Designing a minibinder against a DUF3006 domain protein

The surface our binder covers has two parts: a helix with exposed nonpolar side chains among its arginines and lysines, and a neighbouring stretch of strands and loop rich in acidic groups. It belongs to a DUF3006 domain-containing protein from a Clostridiaceae bacterium. Every structure and outcome here is a model's prediction, plausible but unverified by measurement.

Here is the target: MTGIIDRFEGGFAVVELPDGIQNFALSDCPLDLSEGQVVIIEGGSITGIDEAATAARAEKLRSRFAHLKRRSDG

And here is the starting minibinder, 71 residues long: GNNLEEFTEEEIRELFREMKMLYKLIVKANGGEPVLDFDLGKMSFETFKKIFYANPEKIIDLFLELMELQQ

The two are predicted to dock like this:
């Protein structure tokens, strides 16, 4: 399953899941994680970054905010 | 009557998360050298909100610039 990294606290990634917030220990994850990344969770651990979903979310936000900027240029 | 003065806290939080991720990727691509005058990666959400409300258009422009640089 996947979740979105909300922030980092005390050696943990705080991840937003469909069912709620869950913390994941960074010591168990060799990946270079950043807030806003979509991560793949297997067996209670972050096992990868979903680069396609991460990019899709960034593009969705870009489109939303570019729409607002286009109006202000008006 | 403009539409851009009404942003939900969730929308601002999502923007904040994306901008921090983009900033970190761009700094890494820039050899670890900062590309902004402030440390977006260490900024609290409350501080980001203050900056955003002070000038939403500037922050949106910065976000779109970061998106272009990341590409």
């Amino acid at each position: 399953m996947t979740g979105i990294i909300d922030r980092f606290e005390g050696g943990f990634a705080v991840v937003e899941l469909p069912d709620g917030i869950q913390n994941f220990a960074l010591s168990d994850c060799p990946l270079d994680l950043s807030e806003g990344q979509v991560v793949i969770i297997e067996g209670g651990s972050i096992t990868g970054i979903d680069e396609a979903a991460t990019a899709a979310r960034a593009e969705k936000l870009r489109s939303r905010f570019a729409h607002l900027k286009r109006r202000s240029d008006g | 009557g403009n539409n851009l003065e009404e942003f939900t806290e969730e929308e601002i939080r999502e923007l904040f998360r994306e901008m921090k991720m983009l900033y970190k990727l761009i700094v890494k691509a820039n050899g670890g050298e900062p590309v902004l005058d402030f440390d977006l990666g260490k900024m609290s959400f409350e501080t980001f909100k203050k900056i955003f409300y002070a000038n939403p258009e500037k922050i949106i422009d910065l976000f779109l610039e970061l998106m272009e640089l990341q590409q």

The binder lays its first and third helices against the target. Each candidate makes one or more substitutions in the best design so far and is compared with that design.

We begin with Glu18Ile, a predicted gain for binding. This position in the binder's first helix rests on the target's Ala58 and Leu61 both before and after the change. Those neighbours are nonpolar, so a hydrocarbon side chain probably suits them better than a carboxylate, which gives up favorable hydration when it is covered. We keep Ile18.

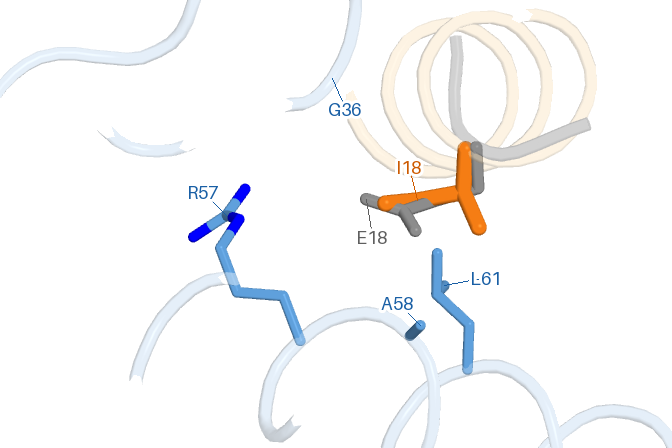
Glu18Ile near the target's Ala58 and Leu61, with the old side chain in gray, the new one in orange and target residues in blue. The close-ups each come from a single predicted structure, whose polar contacts are dashed; only those that persist from model to model count as bonds in the text.

For Glu14Tyr with Phe63Gly, the binding outlook is strongly negative. Glu14, in the first helix, had formed a salt bridge with the target's Arg57 and touched Leu61. Phe63, in the third, had covered the target's Leu61, Arg62 and Phe65. Without that charge and that ring, the model cannot place the binder reliably. Either loss could be responsible, and we keep neither substitution.

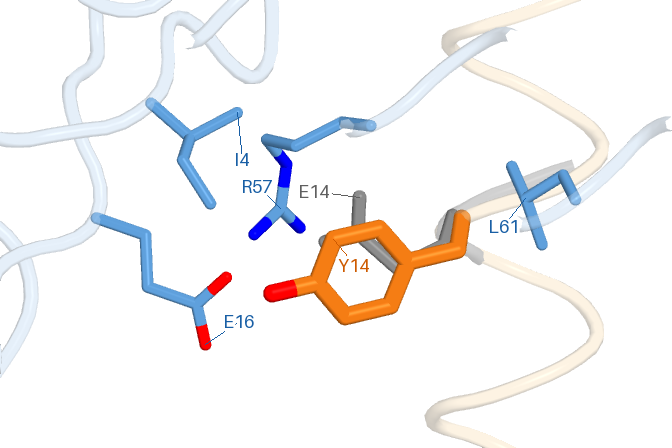
Glu14Tyr, laid onto the earlier design's pose, near the target's Arg57 and Leu61.

If we apply Glu5Gly, Thr8Ser and Met21Arg together, predicted binding goes up. The first two lie in the binder's opening loop and hold no lasting contact in either form. In the first helix, Met21 lay against the target's Glu35, Gly36 and Thr54, whereas Arg21 reaches Ser34, Gln37 and Thr54. Arginine plausibly suits these polar surroundings, though we cannot assign it the credit. All three carry forward.

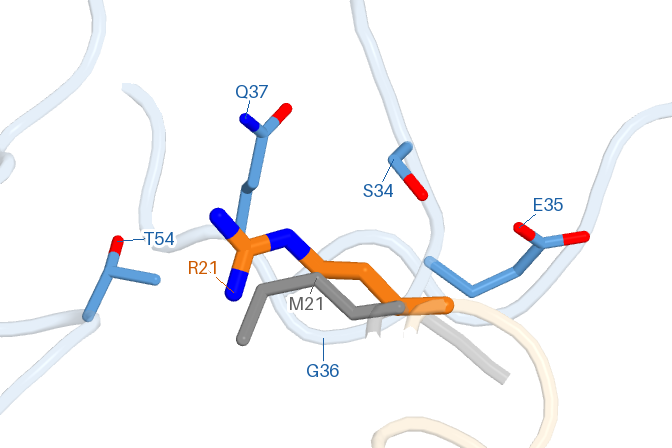
Met21Arg beside the target's Ser34, Glu35, Gly36, Gln37 and Thr54.

Glu11Lys, Phe63Met and Leu64Ile are worth a look, because together they severely impair predicted binding. No dependable pose emerges. Lysine puts a positive charge where the first helix had paired with the target's Arg64. In the third helix, methionine replaces the ring at 63, and isoleucine reshapes a side chain that had met the target's Arg62, Ala66 and Lys69. With the causes entangled, we drop the set.

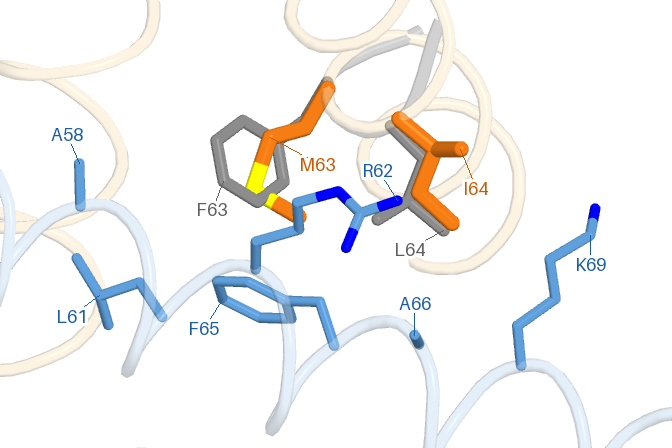
Phe63Met and Leu64Ile facing the target's Leu61, Arg62, Phe65, Ala66 and Lys69.

In the modelled complex, the Glu6Leu variant binds about as favorably as the best design so far. Neither side chain at this loop position settles against the target, so the added hydrophobic surface presumably has nothing to bury itself on. Glu6 stays.

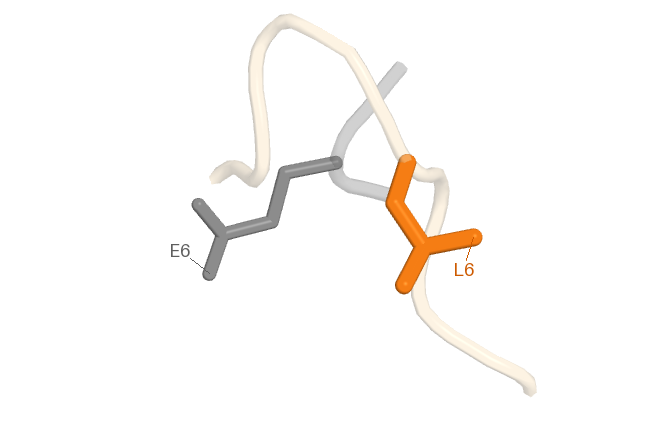
Glu6Leu, with no target residue close enough to be drawn.

Phe7Met with Lys24Gln is a predicted loss for binding. In the opening loop, Phe7 touched the target's Phe65 and Leu68, while methionine reaches only Phe65. In the first helix, Lys24 had a salt bridge with the target's Glu35, and neutral glutamine merely grazes Ser34. Both contacts thin out at once, so either may matter, and we leave the pair behind.

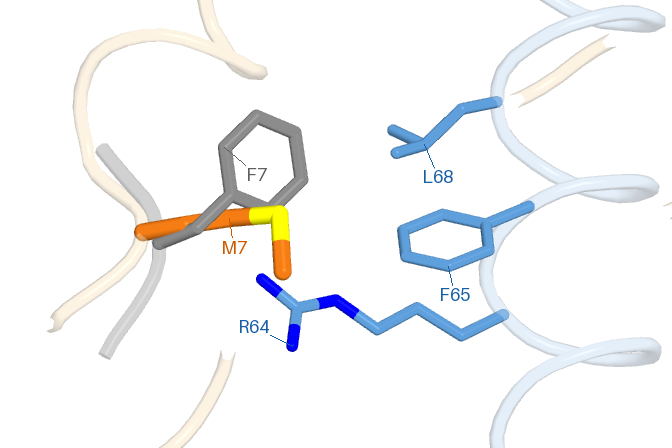
Phe7Met near the target's Arg64, Phe65 and Leu68.

For Gly1Ser with Leu15Ala, the binding outlook is likely positive. The binder's first residue stays clear of the target. Leu15, in the first helix, touched the target's Leu61 and Phe65, and alanine retains only Phe65. The contacts do not explain why this should help. We carry both forward.

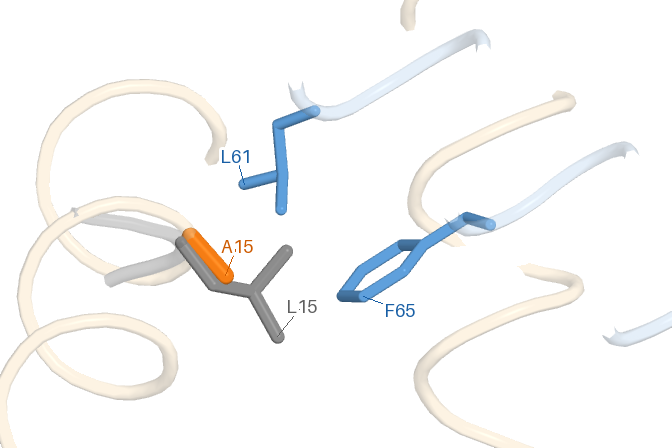
Leu15Ala beside the target's Leu61 and Phe65.

If Leu64Phe is applied to the binder, binding is expected to rise. Leucine on the third helix touched the target's Arg62, Phe65, Ala66 and Lys69, and phenylalanine keeps all but Arg62. The benefit may come from a closer fit, with a broad ring lying against an aromatic neighbour and the hydrocarbon stem of a lysine. Elsewhere, the binder's Arg21 gains a hydrogen bond to the target's Ser34. Phe64 joins the design.

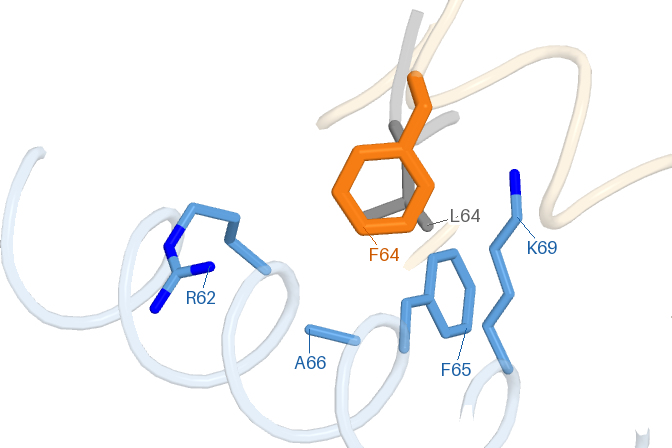
Leu64Phe among the target's Arg62, Phe65, Ala66 and Lys69.

Glu33Lys with Met67Trp deserves a look, because the pair improves computed binding. Position 33 is in a binder loop with no stable target contact. On the third helix, Met67 reached only the target's Arg62, while tryptophan also covers Ala58. Its large ring offers a good surface for an arginine to lie on, a plausible explanation, although the charge reversal at 33 could contribute. We adopt both.

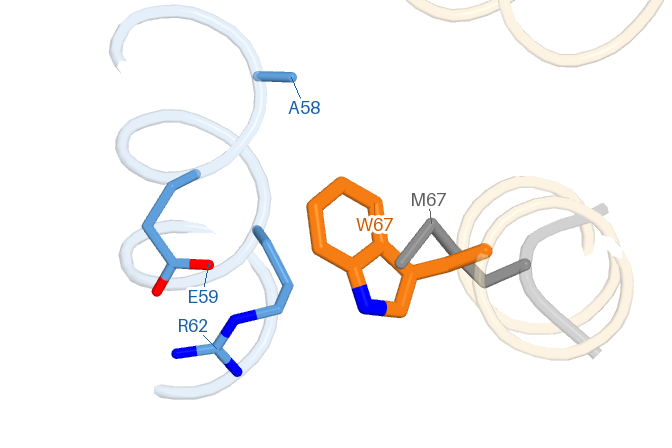
Met67Trp near the target's Ala58, Glu59 and Arg62.

In the predicted complex, the variant with Arg17Gln and Ile18Leu binds far less favorably than the best design so far. Arg17, in the first helix, bridged to the target's Asp6 and Glu16. Glutamine hydrogen-bonds to Asp6 but cannot form a salt bridge. Leucine keeps isoleucine's contacts with the target's Ala58 and Leu61, so suspicion falls mainly on the missing charge. Neither is kept.

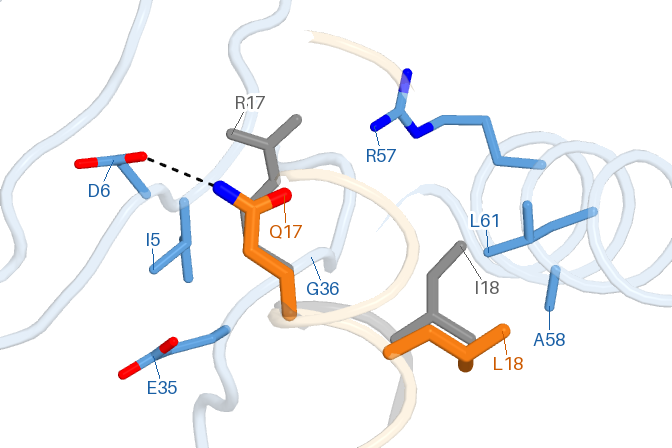
Arg17Gln and Ile18Leu near the target's Asp6, Glu35, Ala58 and Leu61.

Ile18Phe with Arg21Glu is a large predicted loss for binding. Phenylalanine still meets the target's Ala58 and Leu61. Glutamate preserves the hydrogen bond to the target's Ser34, but leaves Gln37 and Thr54 and brings negative charge toward an acidic loop. Repulsion there, or excess bulk at 18, could account for the result. We retain Ile18 and Arg21.

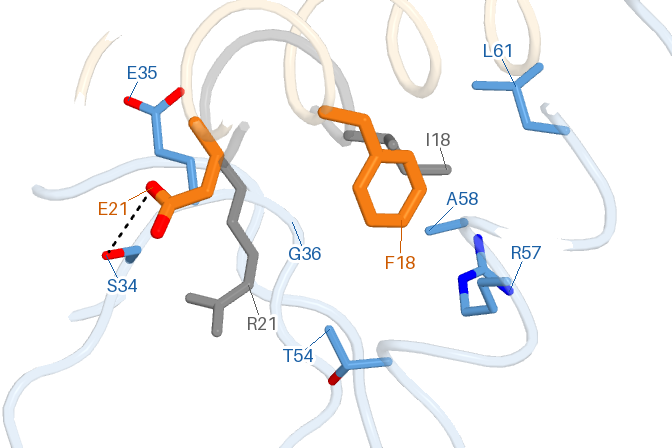
Arg21Glu and Ile18Phe near the target's Ser34, Glu35, Thr54, Ala58 and Leu61.

For Phe7Val, the binding outlook is likely neutral. The ring had rested on the target's Arg64, Phe65 and Leu68, while valine only brushes Arg64 and Leu68. Apparently this loop contact is dispensable, which hints that Lys24Gln was the costlier half of its earlier pairing with Phe7Met. With nothing gained, Phe7 remains.

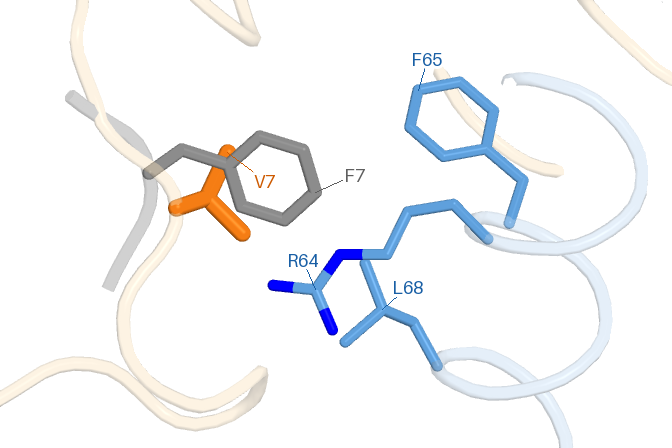
Phe7Val beside the target's Arg64, Phe65 and Leu68.

If we make Phe63Ile, predicted binding falls steeply. Phenylalanine spanned the target's Leu61, Arg62 and Phe65, whereas isoleucine scarcely reaches Phe65. Both are hydrophobic, so the ring's reach and flat shape seem to be what count. That would also fit the poor candidates carrying glycine or methionine here. We keep Phe63.

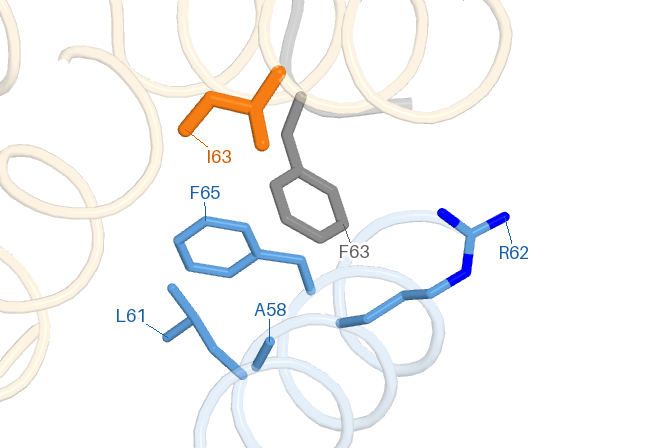
Phe63Ile facing the target's Ala58, Leu61, Arg62 and Phe65.

Glu10Ser is worth a look, because it leaves predicted binding essentially unmoved. Glu10, in the first helix, sits near the target's similarly charged Glu16, and serine makes no persistent contact. We might expect relief from repulsion, but perhaps water already screens these charges. The design is unchanged.

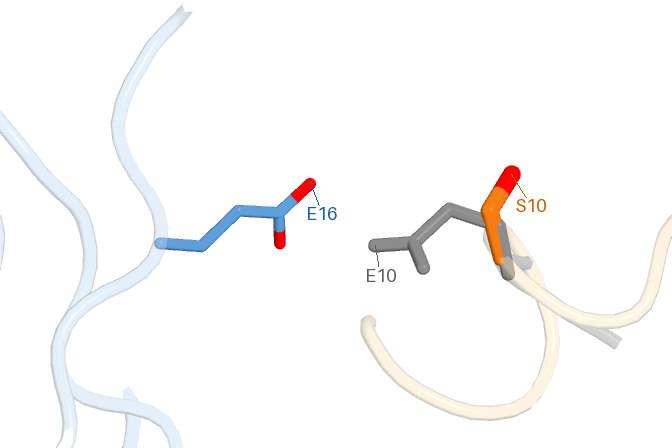
Glu10Ser near the target's Glu16.

In the model, the variant with Arg13Phe and Glu14Trp binds much less favorably than the best design so far. On the first helix, phenylalanine replaces an arginine near the target's Arg7 and lies against acidic Asp6. Tryptophan meets the target's Lys60 and Leu61 but sacrifices the salt bridge to Arg57. The new packing may be poor compensation for that bridge, though we cannot separate the two effects. Both are set aside.

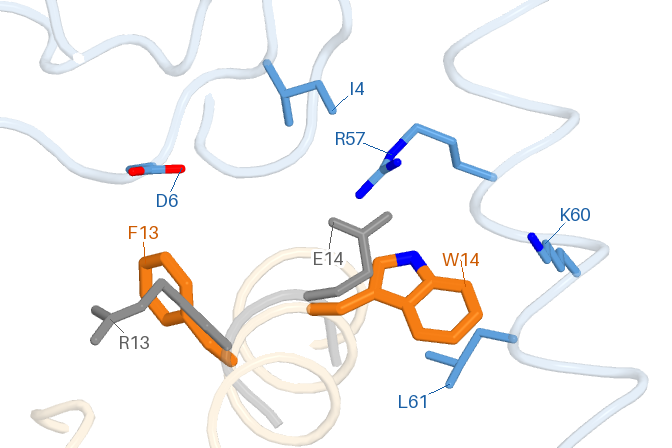
Glu14Trp and Arg13Phe near the target's Asp6, Arg57, Lys60 and Leu61.

Arg17Lys is a major predicted loss for binding. Lysine keeps the positive charge and the salt bridge to the target's Asp6, yet loses the bridge to Glu16 and the contact with Ile4. Arginine's broad guanidinium group can engage carboxylates in several directions, which probably explains why lysine falls short, as glutamine may have done. Arg17 stays.

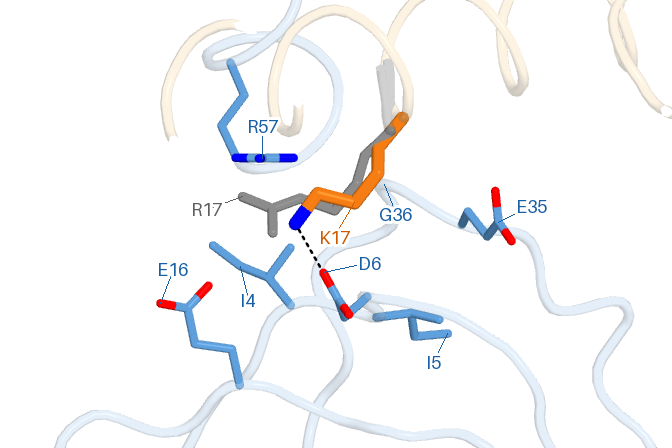
Arg17Lys among the target's Ile4, Asp6, Glu16, Glu35 and Arg57.

For Glu10Ala, the binding outlook is likely neutral. Like serine, alanine removes the charge near the target's Glu16 and forms no regular contact of its own. The two results suggest a tolerant position, and we leave Glu10 in place.

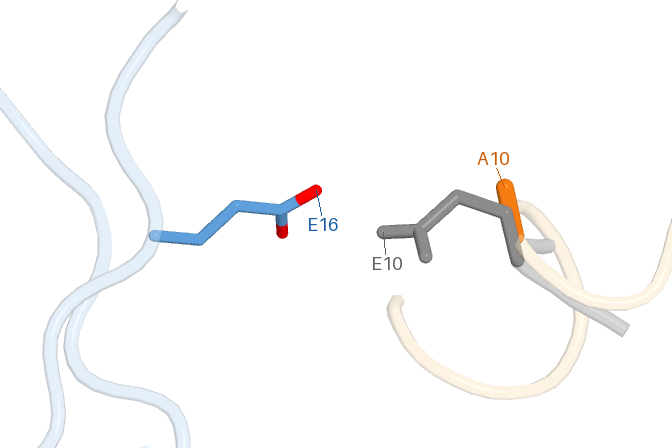
Glu10Ala near the target's Glu16.

If Arg17Lys is combined with Phe52Tyr, binding is expected to drop sharply. Lysine again bridges to the target's Asp6 without Glu16. In the binder's second helix, Phe52 touched the target's Phe65, a contact tyrosine does not sustain. Since Arg17Lys alone is already very costly, we learn little about the tyrosine. We take neither.

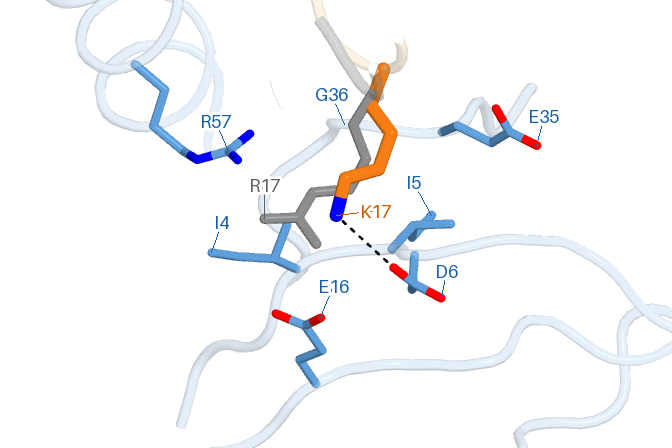
Arg17Lys near the target's Ile4, Asp6, Glu16 and Glu35.

Arg13Asn with Lys24Glu merits a look, because the pair greatly weakens predicted binding. Asparagine removes the positive charge near the target's Arg7 and just skims Asp6. Glutamate replaces Lys24's salt bridge to the target's Glu35 with faint contact at Ser34 and Glu35. Acid facing acid is a likely cause, though position 13 may share responsibility. Both are discarded.

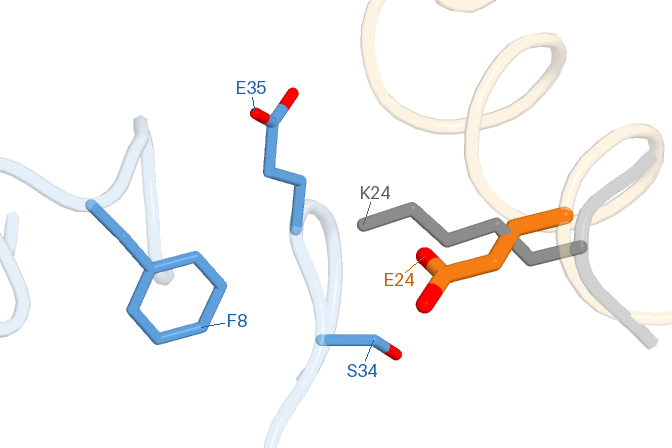
Lys24Glu near the target's Phe8, Ser34 and Glu35.

The best design overall is therefore the candidate that added Glu33Lys and Met67Trp, which also inherits Gly1Ser, Glu5Gly, Thr8Ser, Leu15Ala, Glu18Ile, Met21Arg and Leu64Phe. It is predicted to bind far better than the starting design, with a confidently modelled interface.

Here is its sequence: SNNLGEFSEEEIREAFRIMKRLYKLIVKANGGKPVLDFDLGKMSFETFKKIFYANPEKIIDLFFELWELQQ

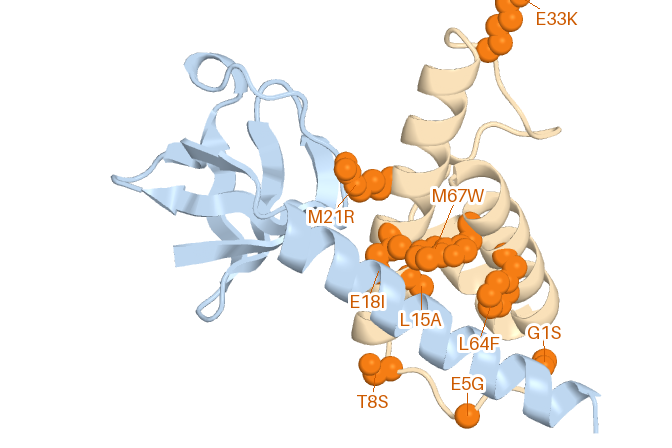
The whole final complex, with the target in pale blue, the binder in pale orange and side chains that differ from the start as orange spheres.

So what does this target want? Along its helix, from Ala58 to Lys69, the predictions favor nonpolar side chains of the right shape. The binder's Phe63 has the strongest support, with Phe64 and Ile18 each helping on its own. Trp67 and the small Ala15 belong to favorable pairs, so their individual value is less certain.

Around that patch, the predictions favor complementary charges. Above all, they call for arginine at binder position 17, facing the target's Asp6 and Glu16. More tentatively, they support Arg21 and Lys24 by the target's acidic loop, and Glu11 and Glu14 opposite its Arg64 and Arg57.

Binder positions 6, 7 and 10 tolerate the single changes tried. The predictions argue against removing the ring at 63 or replacing Arg17, even with lysine, and they suggest caution about acids at 21 or 24 and bulky rings in place of Glu14.